# Minibinder variants against an HK97 gp10 family phage protein

The target was an HK97 gp10 family phage protein from Polyangium.

Target sequence: MKLSRVAGRGLLEMAKGLRGLSNGSHQTEVQKTLGKEAVELVRDGIESGRSPDGDAWPKRAADGALALQPLAAHVEYRPLPPNPFECAVEVRVNHWTAHFAQRGTLQHGVIHNPERALVPDGQPPPGWIARIRASAGVAFSAAVRRAVKGE

Starting binder: NDVSRIVKVEYLPNLRYLRKNLRKVKKLQKELKENPENAEEIKKKAKKLKKEILDRRPEEAEKLKNVYIPPKGKEIKMPKADVEEAKEILKDFN

Modelled complex:
Amino acid sequence: MKLSRVAGRGLLEMAKGLRGLSNGSHQTEVQKTLGKEAVELVRDGIESGRSPDGDAWPKRAADGALALQPLAAHVEYRPLPPNPFECAVEVRVNHWTAHFAQRGTLQHGVIHNPERALVPDGQPPPGWIARIRASAGVAFSAAVRRAVKGE
Amino acid sequence: NDVSRIVKVEYLPNLRYLRKNLRKVKKLQKELKENPENAEEIKKKAKKLKKEILDRRPEEAEKLKNVYIPPKGKEIKMPKADVEEAKEILKDFN
Repeated sequence: MKLSRVAGRGLLEMAKGLRGLSNGSHQTEVQKTLGKEAVELVRDGIESGRSPDGDAWPKRAADGALALQPLAAHVEYRPLPPNPFECAVEVRVNHWTAHFAQRGTLQHGVIHNPERALVPDGQPPPGWIARIRASAGVAFSAAVRRAVKGE
Repeated sequence: NDVSRIVKVEYLPNLRYLRKNLRKVKKLQKELKENPENAEEIKKKAKKLKKEILDRRPEEAEKLKNVYIPPKGKEIKMPKADVEEAKEILKDFN
């Protein structure tokens, strides 16, 4: 094969790979990475008995043990519909008791269930942002490598 | 159901990166078309470009300013200027 055809084919394959990425072909992998990281962040908090801000939850009144441990099994994510401008997932704690934990409950002005936050309610903590940004960057770089390597 | 958060990565920095490299590839394609006698040198440049893309350092990817977690019940939309830039970039890709 002549050198001009070999060079032309290599350039064409790189261009094809980069165009494929712009069509969102990488979004499924990035969403999966985002979702797994978000699930791990929520599970880490539950397993350590801590809010997203790092503050320890109140222990169980009955025995002083870490509260809400069974909720870790109910942390899940779903991808949101793809678009050319963003990748997004929703992380959730899919259990009926989760909202009582997240907000706490009051009865007659007295705390009935203390607040034990599962997900950020206000501004996300820096640790969440840093881990998610790093994971998304790695996922995107891996997608670019696969598309350009082309073997 | 009501204990959830949306995690977003805005794609604009990724599109800028992809456009930058696509333009480099297109420049080499043009050089090859206009100067086919330089095919060996152009092949070397293409291989170097491919290696640069494959060796991209993770910290360069960390400049994805668009990672955020909106407050519950409040959707933060991508700024209109960023949407318009993304649309303009996509024109380079056909």

Every structure and binding effect described here was computed, not measured.

## L54F

Binder Leu54, in helix 2, lay against target Arg145 and Lys149, its backbone hydrogen-bonded to Arg145. With phenylalanine there, predicted affinity was essentially unchanged, and the starting binder remained the current lead. Phe54 lost Lys149 but kept the Arg145 interactions, consistent with a backbone bond that depends little on the side chain.

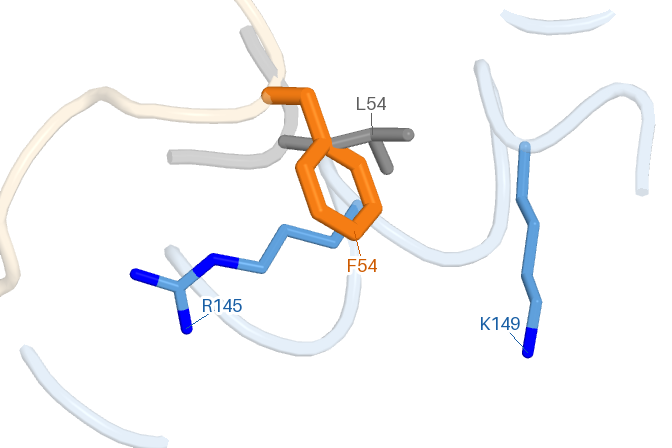
L54F beside target Arg145 and Lys149, with the old side chain gray, the new one orange and target residues blue. In every panel, a dashed line is a polar contact in that particular model; the discussion ignores those that don't recur across predictions.

## K43L

Binder Lys43, also in helix 2, touched target Leu3 and Val6. The leucine candidate was predicted to bind more tightly and became the current lead. Leu43 contacted target Val6 and Ala7, a nonpolar patch that probably suited a hydrocarbon side chain better than a charged one.

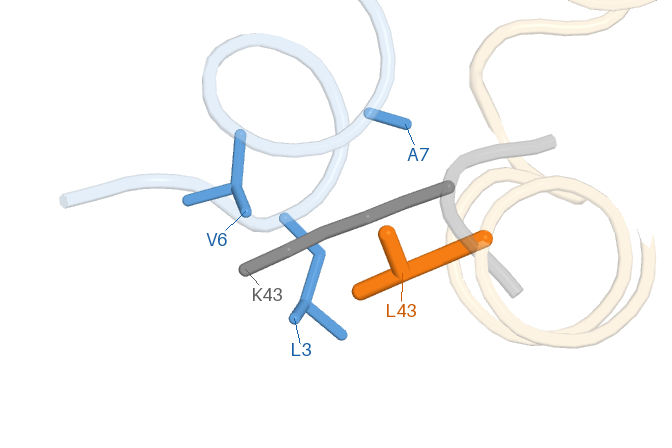
K43L with target Leu3, Val6 and Ala7.

## R5L

In strand 1, binder Arg5 paired with the backbone of target Val91, touched Val119, hydrogen-bonded to the Pro120 and Asp121 backbones and formed a salt bridge with Asp121. Mutation to leucine left computed binding about level and was not retained. The pose shifted, and Leu5 kept Val91 and Val119 while reaching target Trp128. Nonpolar packing may have offset the lost polar bonds.

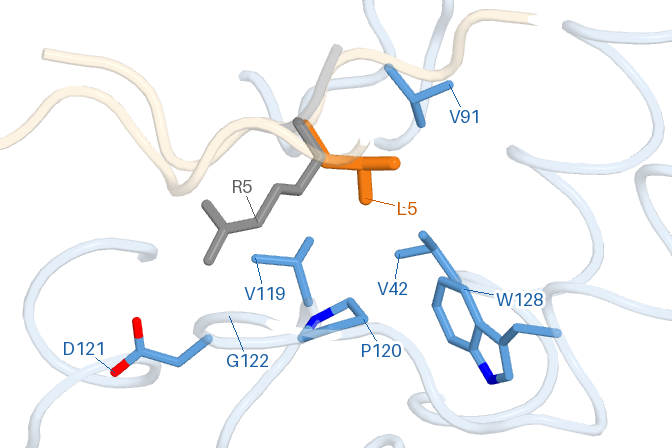
R5L with target Val91, Val119, Pro120, Asp121 and Trp128.

## V3K and L43I

Binder Val3, in strand 1, paired with the backbone of target Val93 and nestled among Ala98, His99, Gln102 and Val119; binder Leu43 touched target Val6 and Ala7. When they became lysine and isoleucine, respectively, the modelled interface deteriorated, and both mutations were dropped.

The binder shifted, leaving Lys3 without a persistent partner, while Ile43 met target Leu3 and Ala7. A long, charged side chain in valine's snug site was the likelier cause, although neither mutation was tested alone.

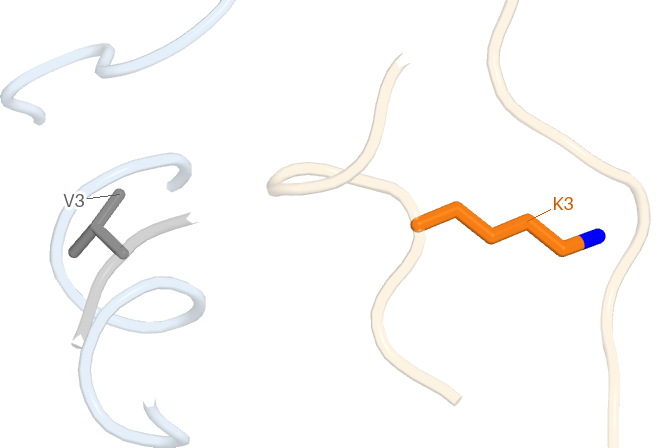
V3K, with the old binder superimposed on the new pose and no target residue near enough to draw.

## N1Q and L43M

This candidate placed glutamine at binder Asn1, which only grazed target His95 and Trp96, and methionine at binder Leu43, beside target Val6 and Ala7. The predicted effect was neutral, so the current lead stood. Gln1 made backbone hydrogen bonds with target Trp96 and His99, and Met43 touched target Leu3 and Ala7, suggesting that this patch accepted other nonpolar side chains.

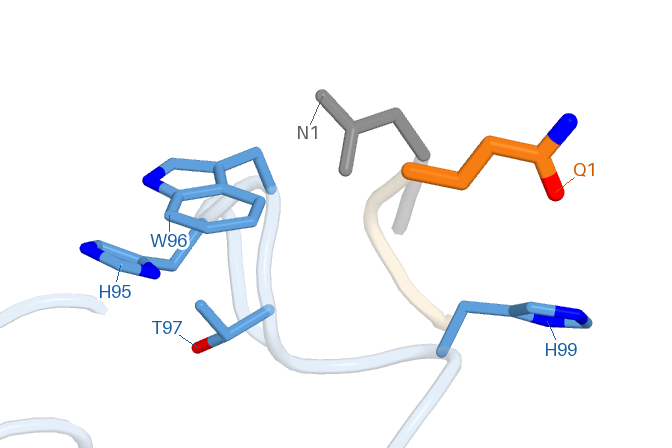
N1Q with target His95, Trp96, Thr97 and His99.

## N1Q

Terminal binder Asn1, loosely associated with target His95 and Trp96, was next changed to glutamine alone. Predicted affinity held steady, and asparagine stayed. The backbone bonds to target Trp96 and His99 reappeared, but at a presumably mobile chain end they may have been worth little.

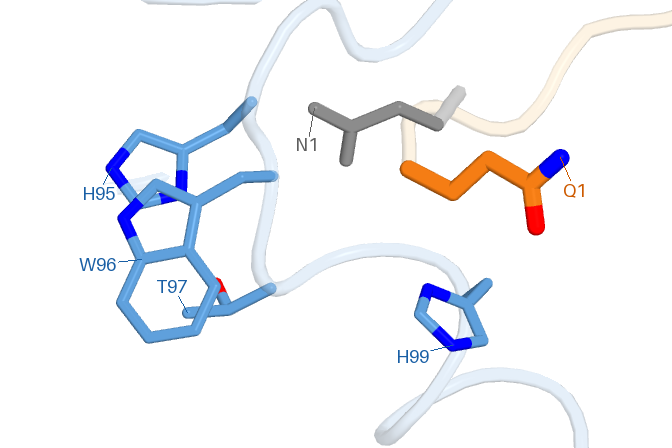
N1Q alone, near target His95, Trp96, Thr97 and His99.

## L18T

Binder Leu18, in helix 1, rested on target Leu21 and Phe140. A threonine candidate was predicted to bind about as well and was not adopted. Thr18 touched target Leu18 and Leu21, so a smaller, uncharged residue apparently provided enough packing.

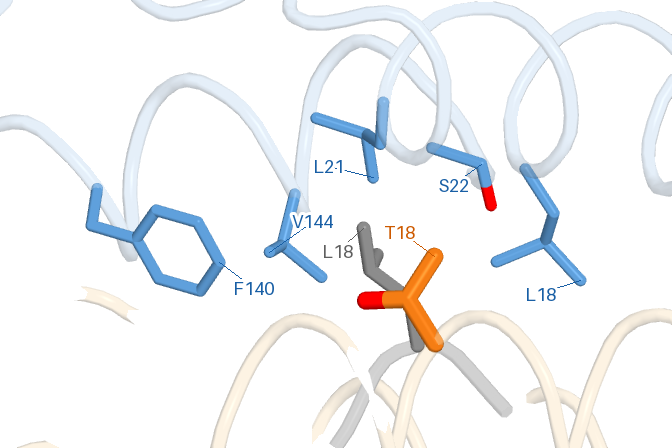
L18T with target Leu18, Leu21 and Phe140.

## N14F and A61F

Binder Asn14, in helix 1, contacted target Phe140, while binder Ala61, in helix 3, scarcely reached target Gly137. With phenylalanine at both positions, computed binding went up, and this candidate became the current lead.

Phe14 lay against target Leu21, His26, Phe140 and Val144, and Phe61 against target Gly137, Phe140, Ser141 and Val144. The rings probably buried this largely nonpolar surface more fully, although their separate contributions were unresolved.

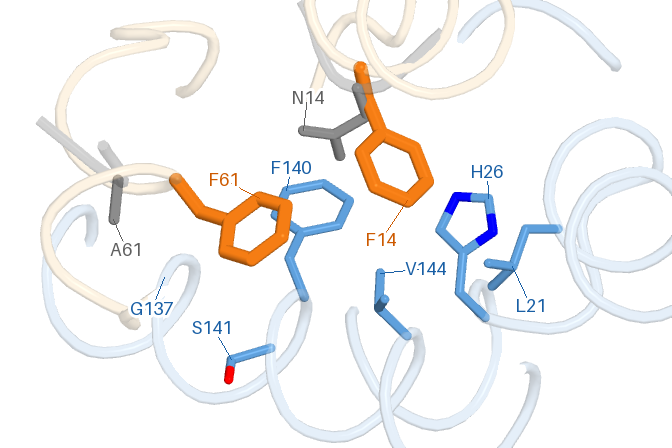
N14F and A61F with target Leu21, His26, Gly137, Phe140, Ser141 and Val144.

## R5L in the Phe14 and Phe61 background

Binder Arg5 now paired with target Val91, touched Val119 and Pro120, and hydrogen-bonded to the Pro120 and Gly122 backbones. Leucine again made no appreciable difference to predicted affinity and was set aside. Leu5 preserved the strand pairing and leaned on Val91 and Val119, suggesting that arginine's polar tip was dispensable.

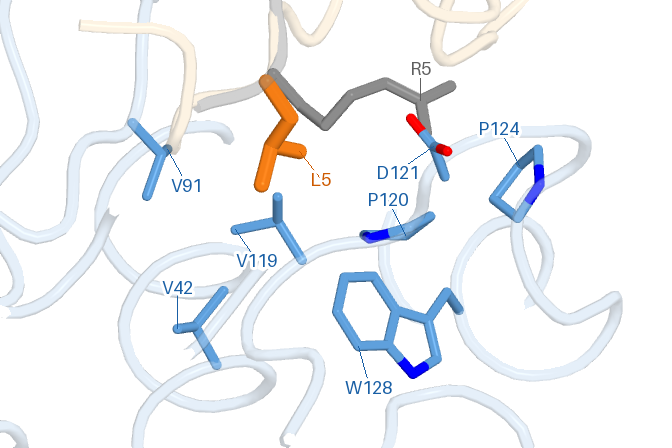
R5L near target Val91, Val119 and Pro120.

## L22Y

Binder Leu22, in helix 1, sat against target Ala15 and Leu18. The modelled interface improved with tyrosine, which was carried forward. Tyr22 kept that packing and added a hydrogen bond to target Arg19. A hydroxyl-tipped ring plausibly suited this boundary between nonpolar and charged surface.

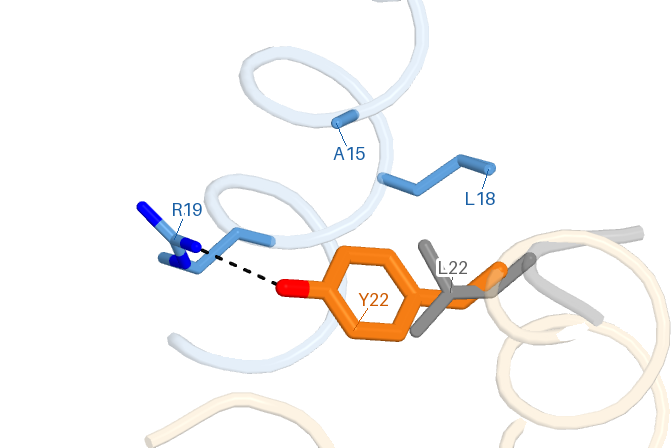
L22Y with target Ala15, Leu18 and Arg19.

## V67E and I69Y

Glutamate replaced binder Val67, in strand 2 against target Ile132 and Arg133, and tyrosine replaced binder Ile69, in a loop against target Pro124, Trp128 and Ile129. Computed binding hardly moved, and neither was kept.

Glu67 formed a salt bridge with Arg133 but lost Ile132, which Tyr69 added to the contacts isoleucine had made. The cost of desolvating the charges may have cancelled any gain, or the mutations may have offset each other.

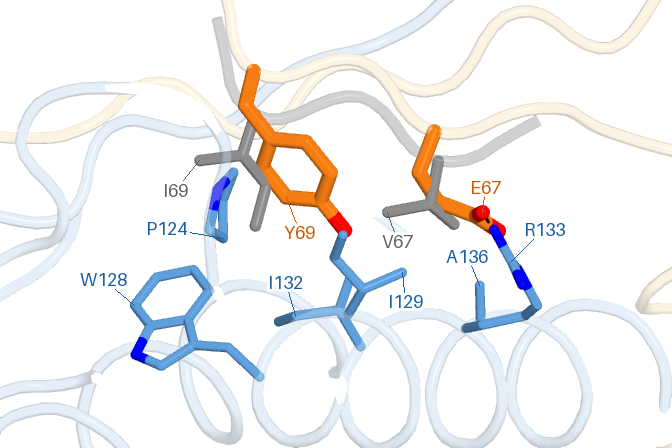
V67E and I69Y with target Pro124, Trp128, Ile129, Ile132 and Arg133.

## L18E

In the current lead, binder Leu18 touched target Leu21 and Ser22. Predicted affinity was lower with glutamate, so leucine remained. Glu18 retained only Leu21. Since threonine had been tolerated earlier, the penalty probably came from placing a charge beside nonpolar surface, more than from losing leucine.

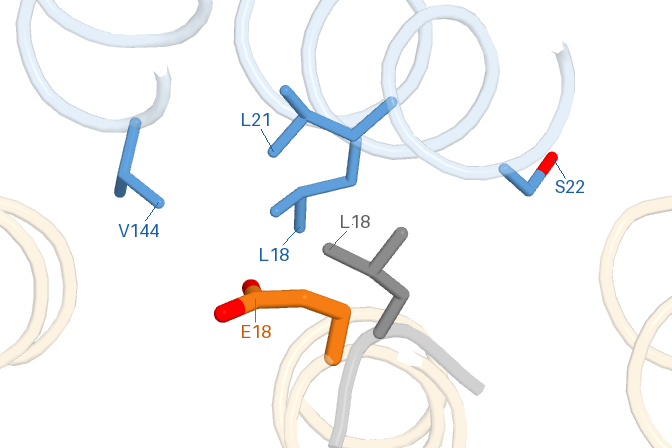
L18E with target Leu18, Leu21, Ser22 and Val144.

## N1D and R5L

Binder Asn1, which brushed target His99, became aspartate, and binder Arg5, which engaged target Val91, Val119, Pro120 and Gly122, became leucine. The candidate was predicted to bind much like the current lead and did not replace it. Asp1 formed a salt bridge with target Arg92, perhaps too exposed to matter, while Leu5 again maintained the backbone pairing.

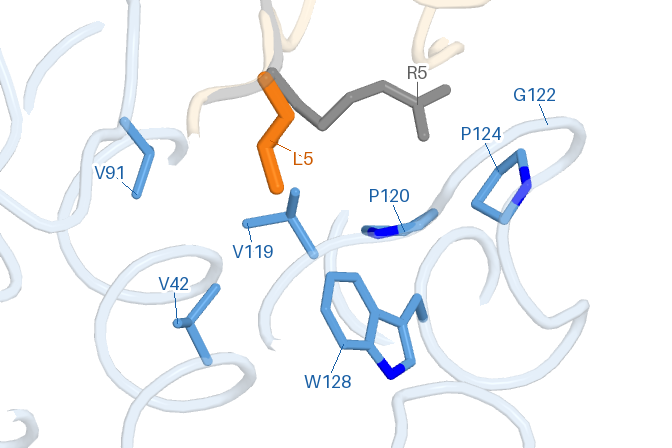
R5L with target Val91, Val119, Pro120 and Gly122.

## S4N

Binder Ser4, in strand 1, lay against target Glu90 and Arg92 and hydrogen-bonded to Glu90. Asparagine had a negligible predicted effect and was not carried forward. Asn4 reproduced these contacts, suggesting that either small polar residue could serve.

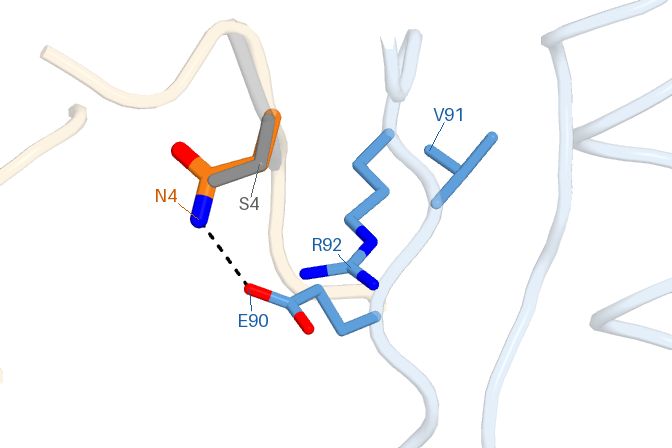
S4N with target Glu90, Val91 and Arg92.

## L32Y

Binder Leu32, in helix 1, contacted target Ser4 and Ala7. The modelled interface was comparable with tyrosine, and leucine was kept. Tyr32 hydrogen-bonded to the backbone of target Ser4 and exchanged Ala7 for Gly8, apparently an even trade.

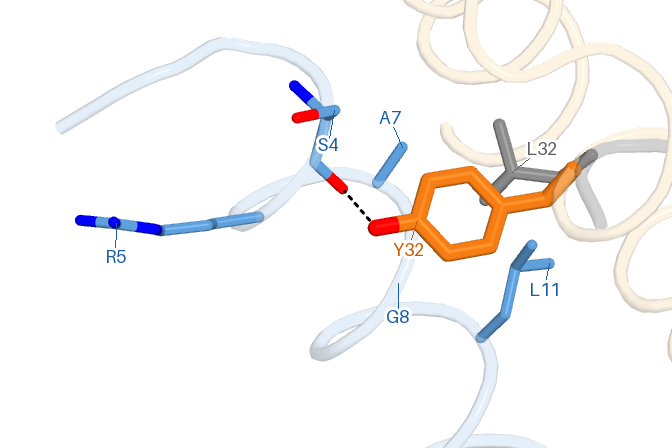
L32Y with target Ser4, Ala7 and Gly8.

## L12G

Binder Leu12, at the beginning of helix 1, had no lasting contact with the target. The glycine candidate was predicted to bind more weakly and was discarded. Gly12 also lacked a partner, so contacts did not explain the result. Glycine's flexibility may have destabilized the helix.

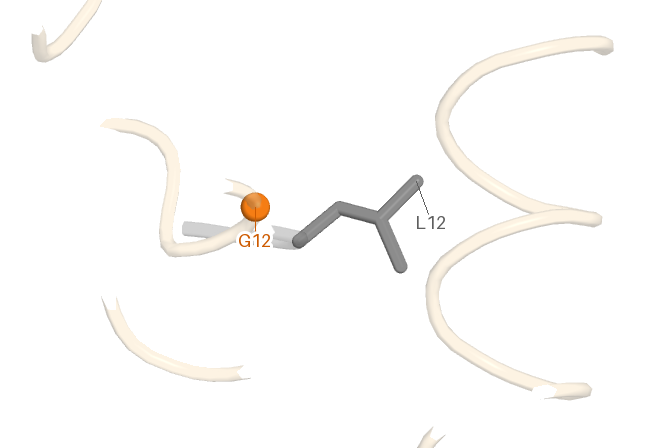
L12G, with no target residue near enough to draw.

## N14F, L22Y, K43L and A61F combined

The best design overall was the L22Y candidate, which also carried K43L, N14F and A61F. Its interface was modelled with confidence, and it was predicted to bind far more tightly than the starting binder.

Final binder: NDVSRIVKVEYLPFLRYLRKNYRKVKKLQKELKENPENAEEILKKAKKLKKEILDRRPEEFEKLKNVYIPPKGKEIKMPKADVEEAKEILKDFN

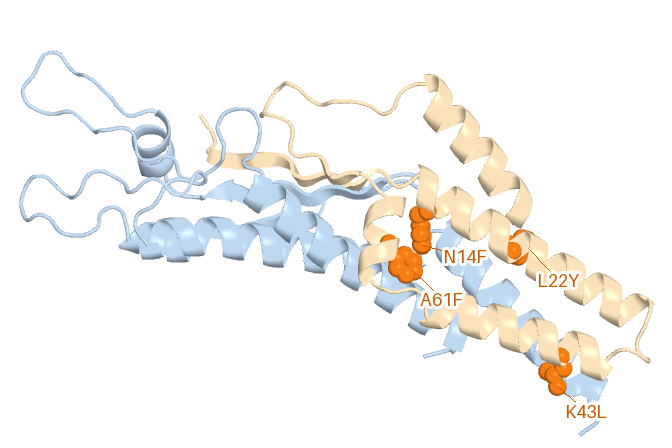
The final complex, with the target pale blue, the binder pale orange and the mutated side chains as orange spheres.

## What the predictions favored

The predictions favored a binder strand paired with the target's backbone, running from binder Val3 against target Val93 to binder Tyr11 against target Phe85. Along it, compact, nonpolar valine appeared to suit position 3, while position 4 accepted serine or asparagine and position 5 arginine or leucine.

The predicted gains came from the binder's helices: a nonpolar residue at 43 against target Val6 and Ala7, aromatic rings at 14 and 61 together around target Phe140 and Val144, and tyrosine at 22 reaching target Arg19. Extra polar bonds at binder positions 1, 32 and 67 brought no evident benefit. The predictions argued against negative charge at binder position 18, glycine at 12 and, less certainly, lysine at 3.